Substitutions in a minibinder against a Helicobacter DUF4406 protein

The starting design was an 87-residue minibinder that laid its third and fourth helices, with the adjoining loops, against a mostly helical face of a DUF4406 domain-containing protein from Helicobacter. All structures and outcomes here were computed, not measured.

Target sequence: MMIFVSSPYAAVLSSIKDEAEALSTITSLALDGCKAVVDMGYIPLSPVLAFEGVYNERTQRDCAIGASLEMLKKCDAIYIVRSPYNEYSQGMILEKELATRLNMLIYEGVRNGNTRL

Starting binder: SKADIYNELYSDVADMLDDGRISEKDYNAVVAGGKKAAKIKKADPLVVYLVLLDIAERAAAVLAGGDPDELPAEEEVDNFLKWLEAQ

Modelled complex:
Amino acid sequence: MMIFVSSPYAAVLSSIKDEAEALSTITSLALDGCKAVVDMGYIPLSPVLAFEGVYNERTQRDCAIGASLEMLKKCDAIYIVRSPYNEYSQGMILEKELATRLNMLIYEGVRNGNTRL
Amino acid sequence: SKADIYNELYSDVADMLDDGRISEKDYNAVVAGGKKAAKIKKADPLVVYLVLLDIAERAAAVLAGGDPDELPAEEEVDNFLKWLEAQ
């Protein structure tokens, strides 16, 4: 299975004043999601990691959103990284809405993994 | 249906205009964008709906006191349609 990793971007930038710290947090959350998908035995696909430095955030934000939604459609499921930013992340909101309308499998995780073996 | 999804978009942004949340210029830009996108054969109406509604919501946030450095809705729509046509 290929699993789309939904994680926050703009909401983190607006919430953390230090841009370097915000970008580090964004990358860390996306990596946490990708690692969780790998631990499940599946193939992760993160638009946050894939599009880093690719779309101009000022002039191409909607193109990036559109591209992320098209990537989601090509995945078998969505994995939602849980974080304090989720409710304010417009990209994650749109991704979850599309996944719901398409009846996709939705996985949701905790930041440091909640599986106890 | 495709037509139902586009009509939902037009109804949603018309409600925003009637509520004074967006300008008539921004309303017209989003509706015109939806009508152009409806003619793009490979465009997924649901993806178009979500992106264009998000553009309208961000325009509403700008009108309510948002950052004046945000691009005009017309330019955001045009940039998205160019990308959409290239797919």
């Amino acid at each position: 299975m290929m699993i789309f990793v939904s994680s926050p971007y703009a909401a983190v930038l607006s919430s953390i004043k230090d841009e370097a710290e915000a970008l580090s947090t964004i990358t860390s959350l996306a990596l946490d999601g990708c690692k969780a998908v790998v631990d499940m035995g599946y193939i992760p696909l993160s638009p946050v990691l894939a599009f880093e430095g690719v779309y101009n955030e000022r002039t191409q934000r909607d193109c990036a959103i559109g591209a992320s939604l098209e990537m989601l459609k090509k995945c078998d499921a969505i994995y939602i990284v849980r974080s304090p930013y989720n409710e304010y992340s417009q990209g994650m909101i749109l991704e979850k809405e599309l996944a719901t309308r398409l009846n996709m499998l939705i996985y949701e995780g905790v930041r440091n993994g909640n599986t106890r073996l | 249906s495709k037509a139902d999804i586009y009509n939902e978009l037009y109804s949603d942004v018309a409600d925003m205009l009637d509520d004074g949340r967006i300008s008539e210029k921004d309303y017209n830009a989003v509706v015109a964008g939806g009508k152009k996108a409806a003619k793009i054969k490979k465009a997924d109406p649901l993806v178009v709906y979500l992106v264009l509604l998000d553009i309208a919501e961000r325009a509403a946030a700008v009108l309510a006191g948002g950052d004046p450095d945000e691009l005009p809705a017309e330019e955001e729509v045009d940039n998205f349609l160019k990308w959409l046509e290239a797919q």

On helix 3, binder L46, V47 and L50 covered a hydrophobic patch formed by target L69, L94 and L98. Binder D54, R58, E76 and F80 gathered around target D62. Each mutant was made from, and compared with, the best design so far, called the reference.

The first mutant, W83T, replaced a helix 4 tryptophan that rested on target C63, G66 and A67. It was predicted to bind less strongly. Threonine reached only C63, and binder F80 lost its contact with target D62. Small target residues leave a shallow surface here, which a broad ring probably covered better.

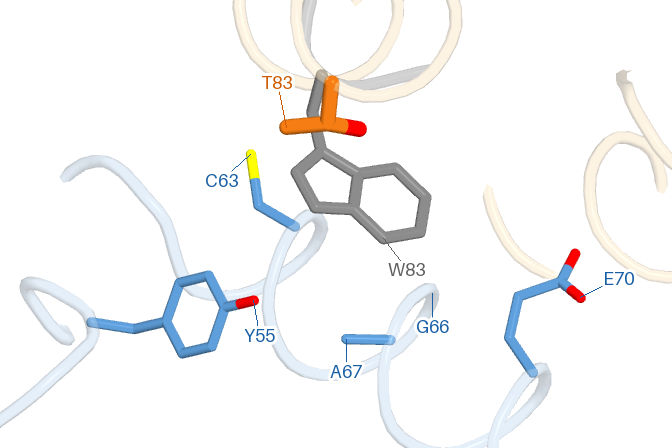
W83T beside target C63, G66 and A67, with the old side chain gray, the new one orange and target residues blue. Each close-up shows one of several predicted models, with close polar atoms joined by dashes; the description keeps to bonds found in a majority of the models.

L50A shortened the helix 3 leucine lying among target L69, L94, E97 and L98. Following this substitution, the binder was expected to hold the target far less tightly. Alanine touched only L94, presumably leaving much of the hydrophobic patch uncovered.

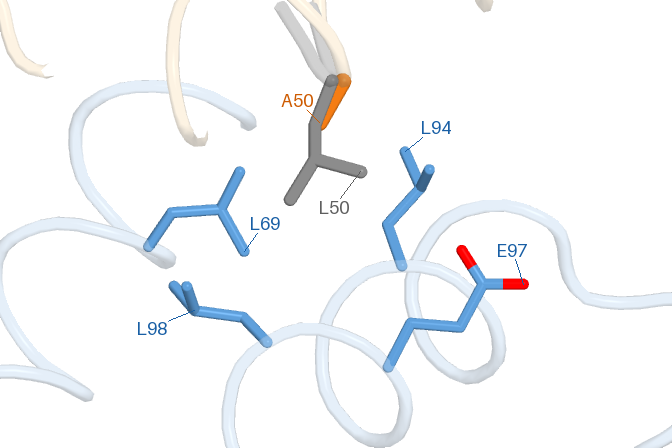
L50A with target L69, L94, E97 and L98.

L50R put arginine in place of the same leucine on that patch. With it applied, modelled contact with the target weakened greatly. No reliable bound arrangement emerged, so new contacts could not be assigned, but burying a charge among leucines was likely costly.

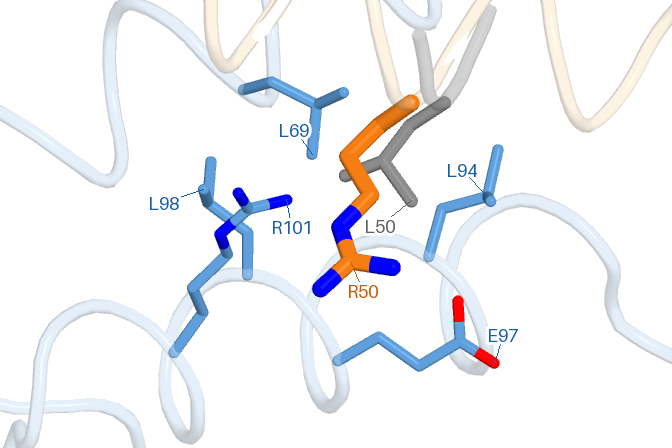
L50R with target L69, L94, E97, L98 and R101.

L46N changed a helix 3 leucine that leaned on target L98 and R101. This mutant was predicted to associate about as readily as the reference. Asparagine kept the L98 contact and hydrogen-bonded to R101, which may have offset its smaller hydrophobic surface. Leucine was retained.

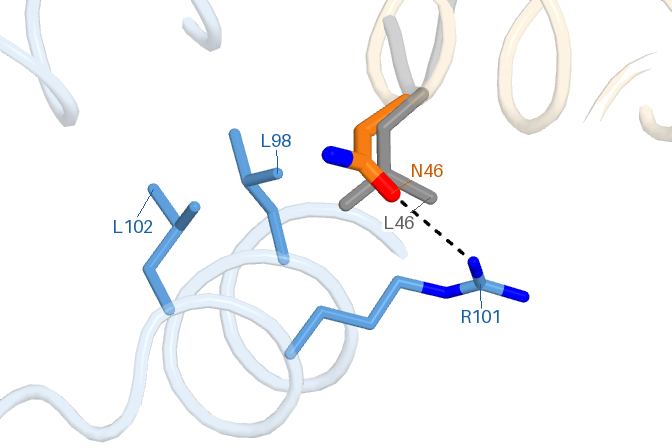
L46N with target L98, R101 and L102.

L46Q placed a longer amide at that position beside target L98 and R101. In computed binding, the result was a loss relative to the reference. Glutamine lay against R101 alone, with neither the L98 contact nor asparagine's hydrogen bond, which could explain why the two amides differed.

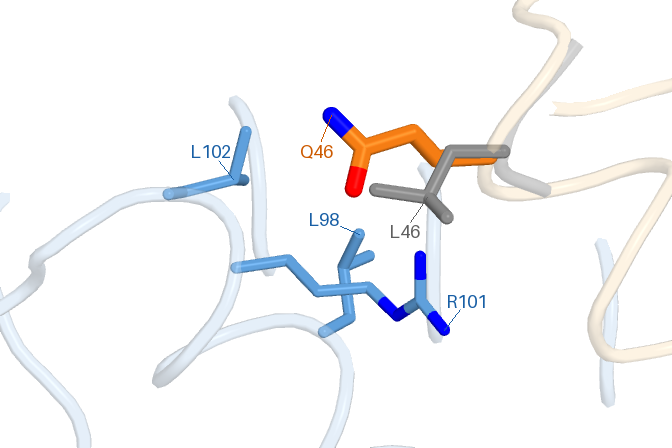
L46Q with target L98, R101 and L102.

L71T altered the loop between binder helices 3 and 4, where leucine sat against target R58 and T59. The mutant was predicted to bind less strongly. Threonine only grazed target R58, and the backbone hydrogen bond from binder D69 to that arginine disappeared. The leucine's reach probably helped seat the loop.

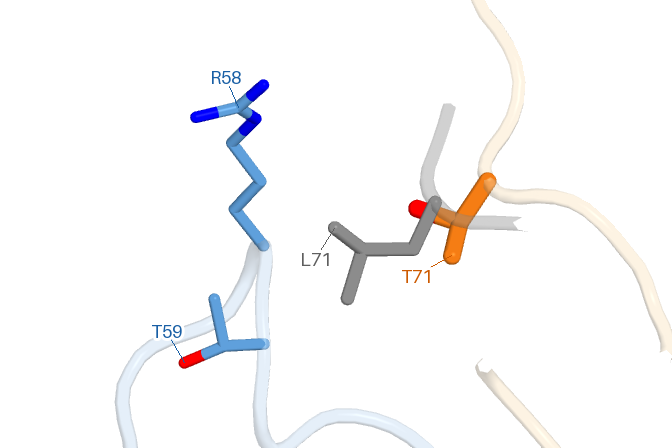
L71T with target R58 and T59.

In the same loop, D69E lengthened the residue that made the backbone hydrogen bond to target R58. Afterwards, the binder was expected to hold about as tightly as the reference. Glutamate made only a glancing contact with that arginine, suggesting that the bond by itself mattered little. The starting design remained the reference.

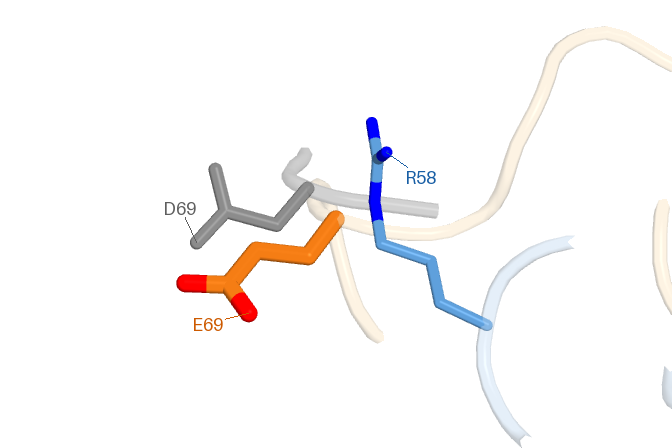
D69E with target R58.

F80Y added a hydroxyl to the helix 4 ring that lay on target D62. With this substitution, modelled binding strengthened, and the mutant became the reference. Tyrosine stayed on D62, while binder V47 gained contact with target E70 and binder W83 with target Y55. The tyrosine itself found no new partner, so the benefit may have come from a small shift in how the binder sat.

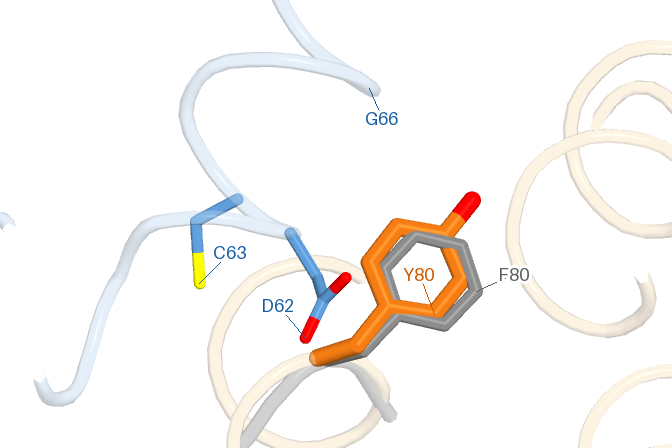
F80Y with target D62, C63 and G66.

Y80R exchanged that tyrosine on target D62 for arginine. The mutant was predicted to associate far less readily than the reference. Despite its positive charge, arginine formed no salt bridge and merely brushed target D62, G66 and A67. Binder D54, L71 and W83 lost contacts with target Q90, R58 and Y55, respectively. An aromatic ring here apparently supported packing well beyond its own position.

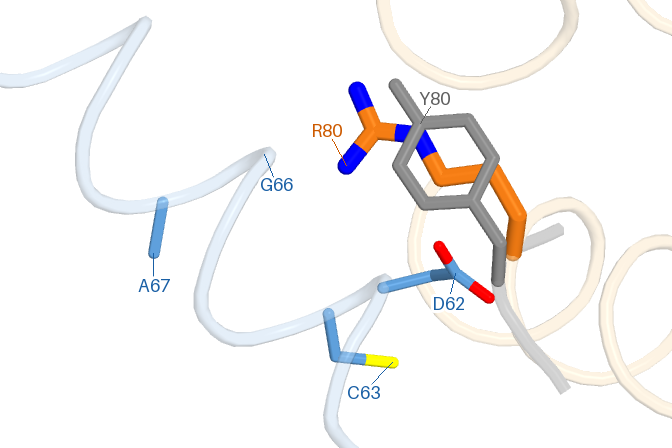
Y80R with target D62, C63, G66 and A67.

L46E introduced an acid where leucine touched target L98 and R101. Computed binding came out about level with the reference, which was kept. Glutamate formed a salt bridge with target K73 instead, and contact with target G66 passed from binder W83 to V47. The ion pair plausibly made up for the lost packing.

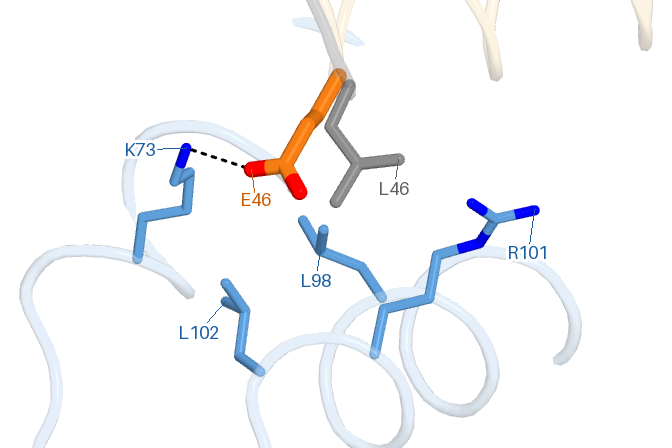
L46E with target K73, L98 and R101.

E76S removed a helix 4 carboxylate that sat close to the similarly charged target D62. The mutant was predicted to bind more strongly and became the reference, carrying Y80 with it. Serine hardly reached D62, so the gain probably came from relieving repulsion.

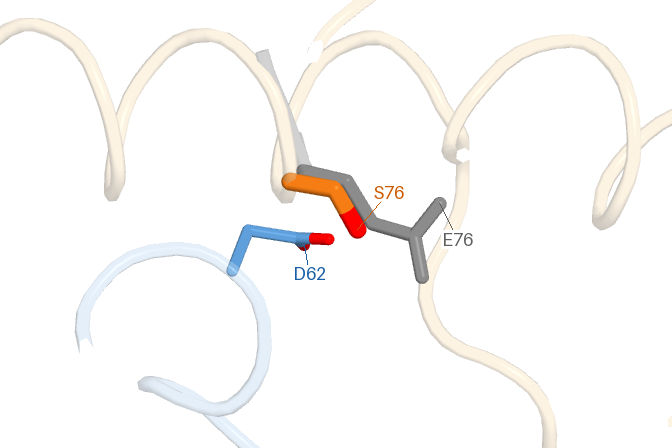
E76S with target D62.

D54N neutralized a helix 3 aspartate that also lay near target D62, hydrogen-bonded to target Q90 and touched target L94. Following the substitution, the binder was expected to hold more tightly, and N54 joined S76 and Y80 in the reference. Asparagine kept only the L94 contact. Removing the charge seemed to be worth more than the lost hydrogen bond.

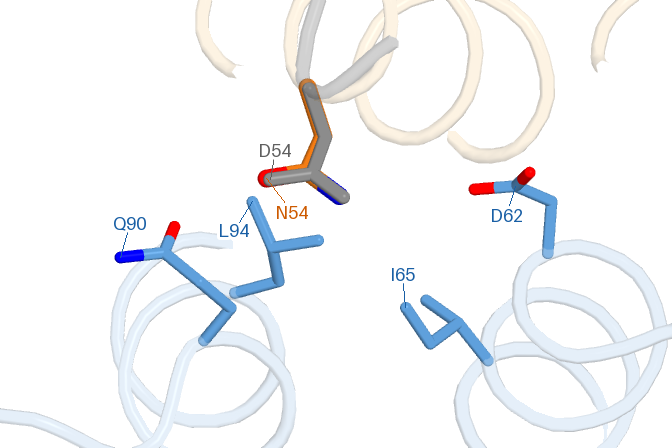
D54N with target D62, I65, Q90 and L94.

R58N replaced the binder's helix 3 arginine, which formed a salt bridge with target D62 but also lay against the positive target R61. With it applied, modelled binding persisted essentially unchanged, and the reference stood. Binder N58 and N54 both hydrogen-bonded to target Q90. These bonds and the relief of repulsion may have balanced the missing salt bridge.

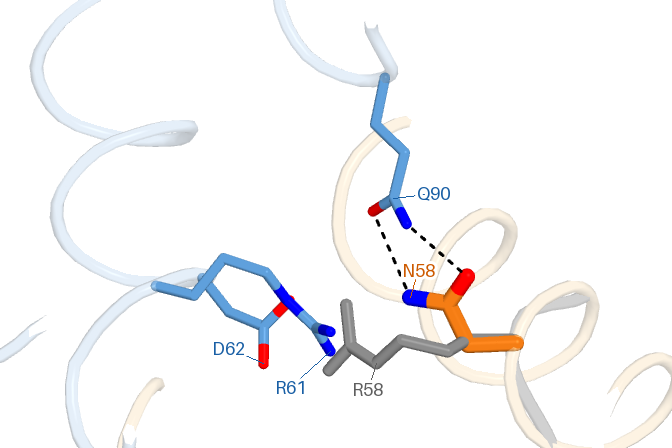
Binder R58N with target R61, D62 and Q90.

L50F enlarged the leucine nestled among target L69, L94, E97 and L98. The mutant was predicted to associate about as readily as the reference and was not carried forward. Phenylalanine left L69 and L94 to lie on target E97, L98 and R101, while binder L46 gained target L102 and binder V47 gained target G66. Unlike alanine or arginine, a large hydrophobic side chain seemed able to supply equivalent packing.

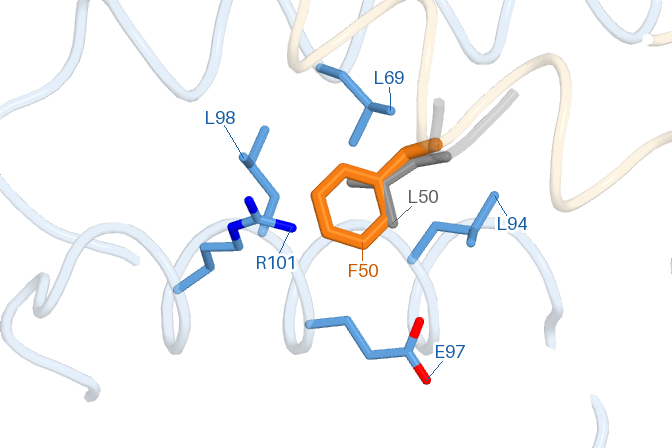
L50F with target L69, L94, E97, L98 and R101.

E8D shortened a helix 1 glutamate that, in the reference, formed a salt bridge with target R101. The computed result for binding was near parity, and glutamate stayed. Aspartate had no stable contact with the target, which suggested that this bridge contributed little, as is common for exposed ion pairs.

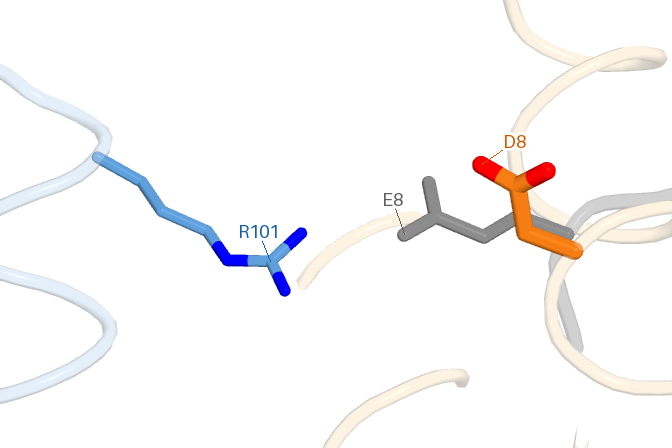
E8D with target R101.

N54G removed the helix 3 side chain that touched target L94. The mutant was predicted to bind about as strongly, and asparagine was kept. Glycine made a backbone hydrogen bond to target Q90, and binder R58 also bonded to Q90. This fitted the idea that the absence of negative charge mattered most at this position.

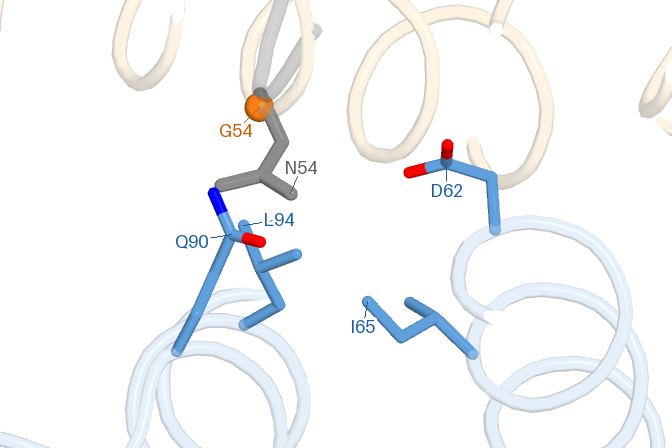
N54G with target D62, I65, Q90 and L94.

D44A changed the loop aspartate before helix 3, which lay against target K73 and formed a salt bridge with it. Afterwards, the binder was expected to hold about as tightly, leaving the reference unchanged. Alanine still touched K73, and binder V47 now did too, perhaps compensating for the lost ion pair.

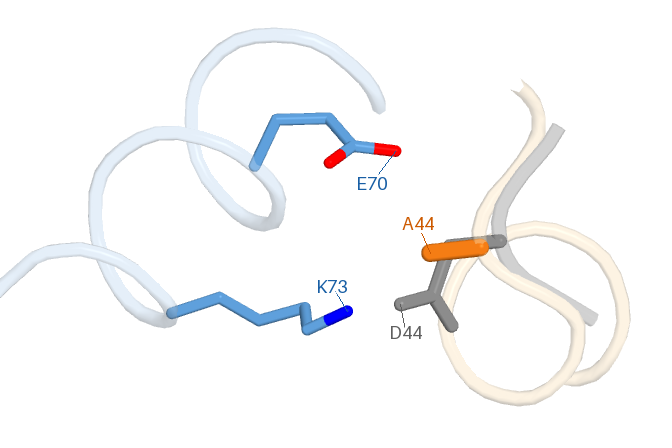
D44A with target E70 and K73.

Y80F took the hydroxyl back off the ring on target D62, now with binder N54 and S76 present. With this reversal, modelled binding remained about the same, and tyrosine was retained. Phenylalanine still rested on D62, but binder V47 lost target E70 and binder W83 lost target Y55. The contacts did not explain why tyrosine had helped earlier and not here; its benefit may have depended on the surrounding sequence.

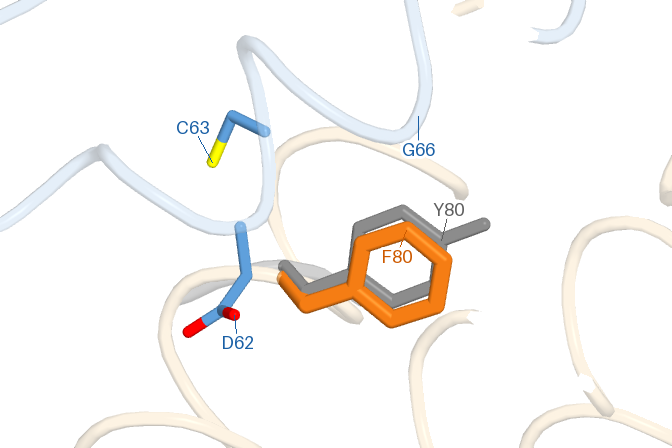
Y80F with target D62, C63 and G66.

L46E was tried again in the newer reference, where leucine still touched target L98 and R101. The mutant was predicted to associate about as readily and was not kept. As before, glutamate paired with target K73, and binder V47 took over target G66 from binder W83, again suggesting an even trade.

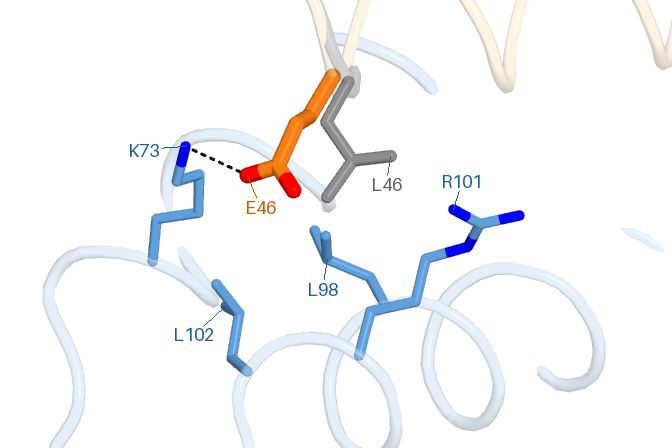
L46E beside target K73, L98, R101 and L102.

The best design overall carried D54N, E76S and F80Y. It was predicted to bind far better than the starting design, and its interface was modelled with confidence.

Final binder: SKADIYNELYSDVADMLDDGRISEKDYNAVVAGGKKAAKIKKADPLVVYLVLLNIAERAAAVLAGGDPDELPAEESVDNYLKWLEAQ

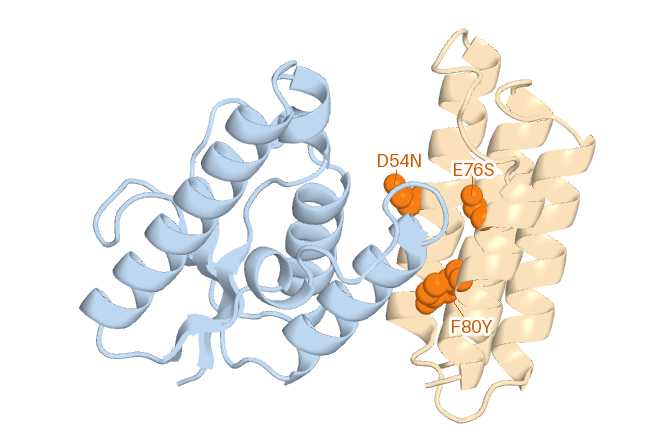
The final complex, with the target pale blue, the binder pale orange and the side chains changed by D54N, E76S and F80Y as orange spheres.

Taken together, the predictions favored an interface carried by bulky side chains at binder positions 50, 71, 80 and 83. Position 50 needed a large hydrophobic residue, leucine or phenylalanine, on the target's leucine patch. Position 80 needed an aromatic ring over target D62, with tyrosine at least as good as phenylalanine. Tryptophan at 83 suited the shallow surface at target C63, G66 and A67, and leucine at 71 suited target R58 and T59, although only threonine was tried against either.

The predictions also favored uncharged residues at binder positions 54 and 76, near target D62, even at the price of a hydrogen bond. The individual polar contacts of binder E8, D44, R58 and D69 appeared replaceable, and position 46 accepted asparagine or glutamate, each with a polar partner, but fared worse with glutamine. The changes to avoid were shrinking the bulky anchors, putting arginine at 50 or 80, and placing acids beside target D62.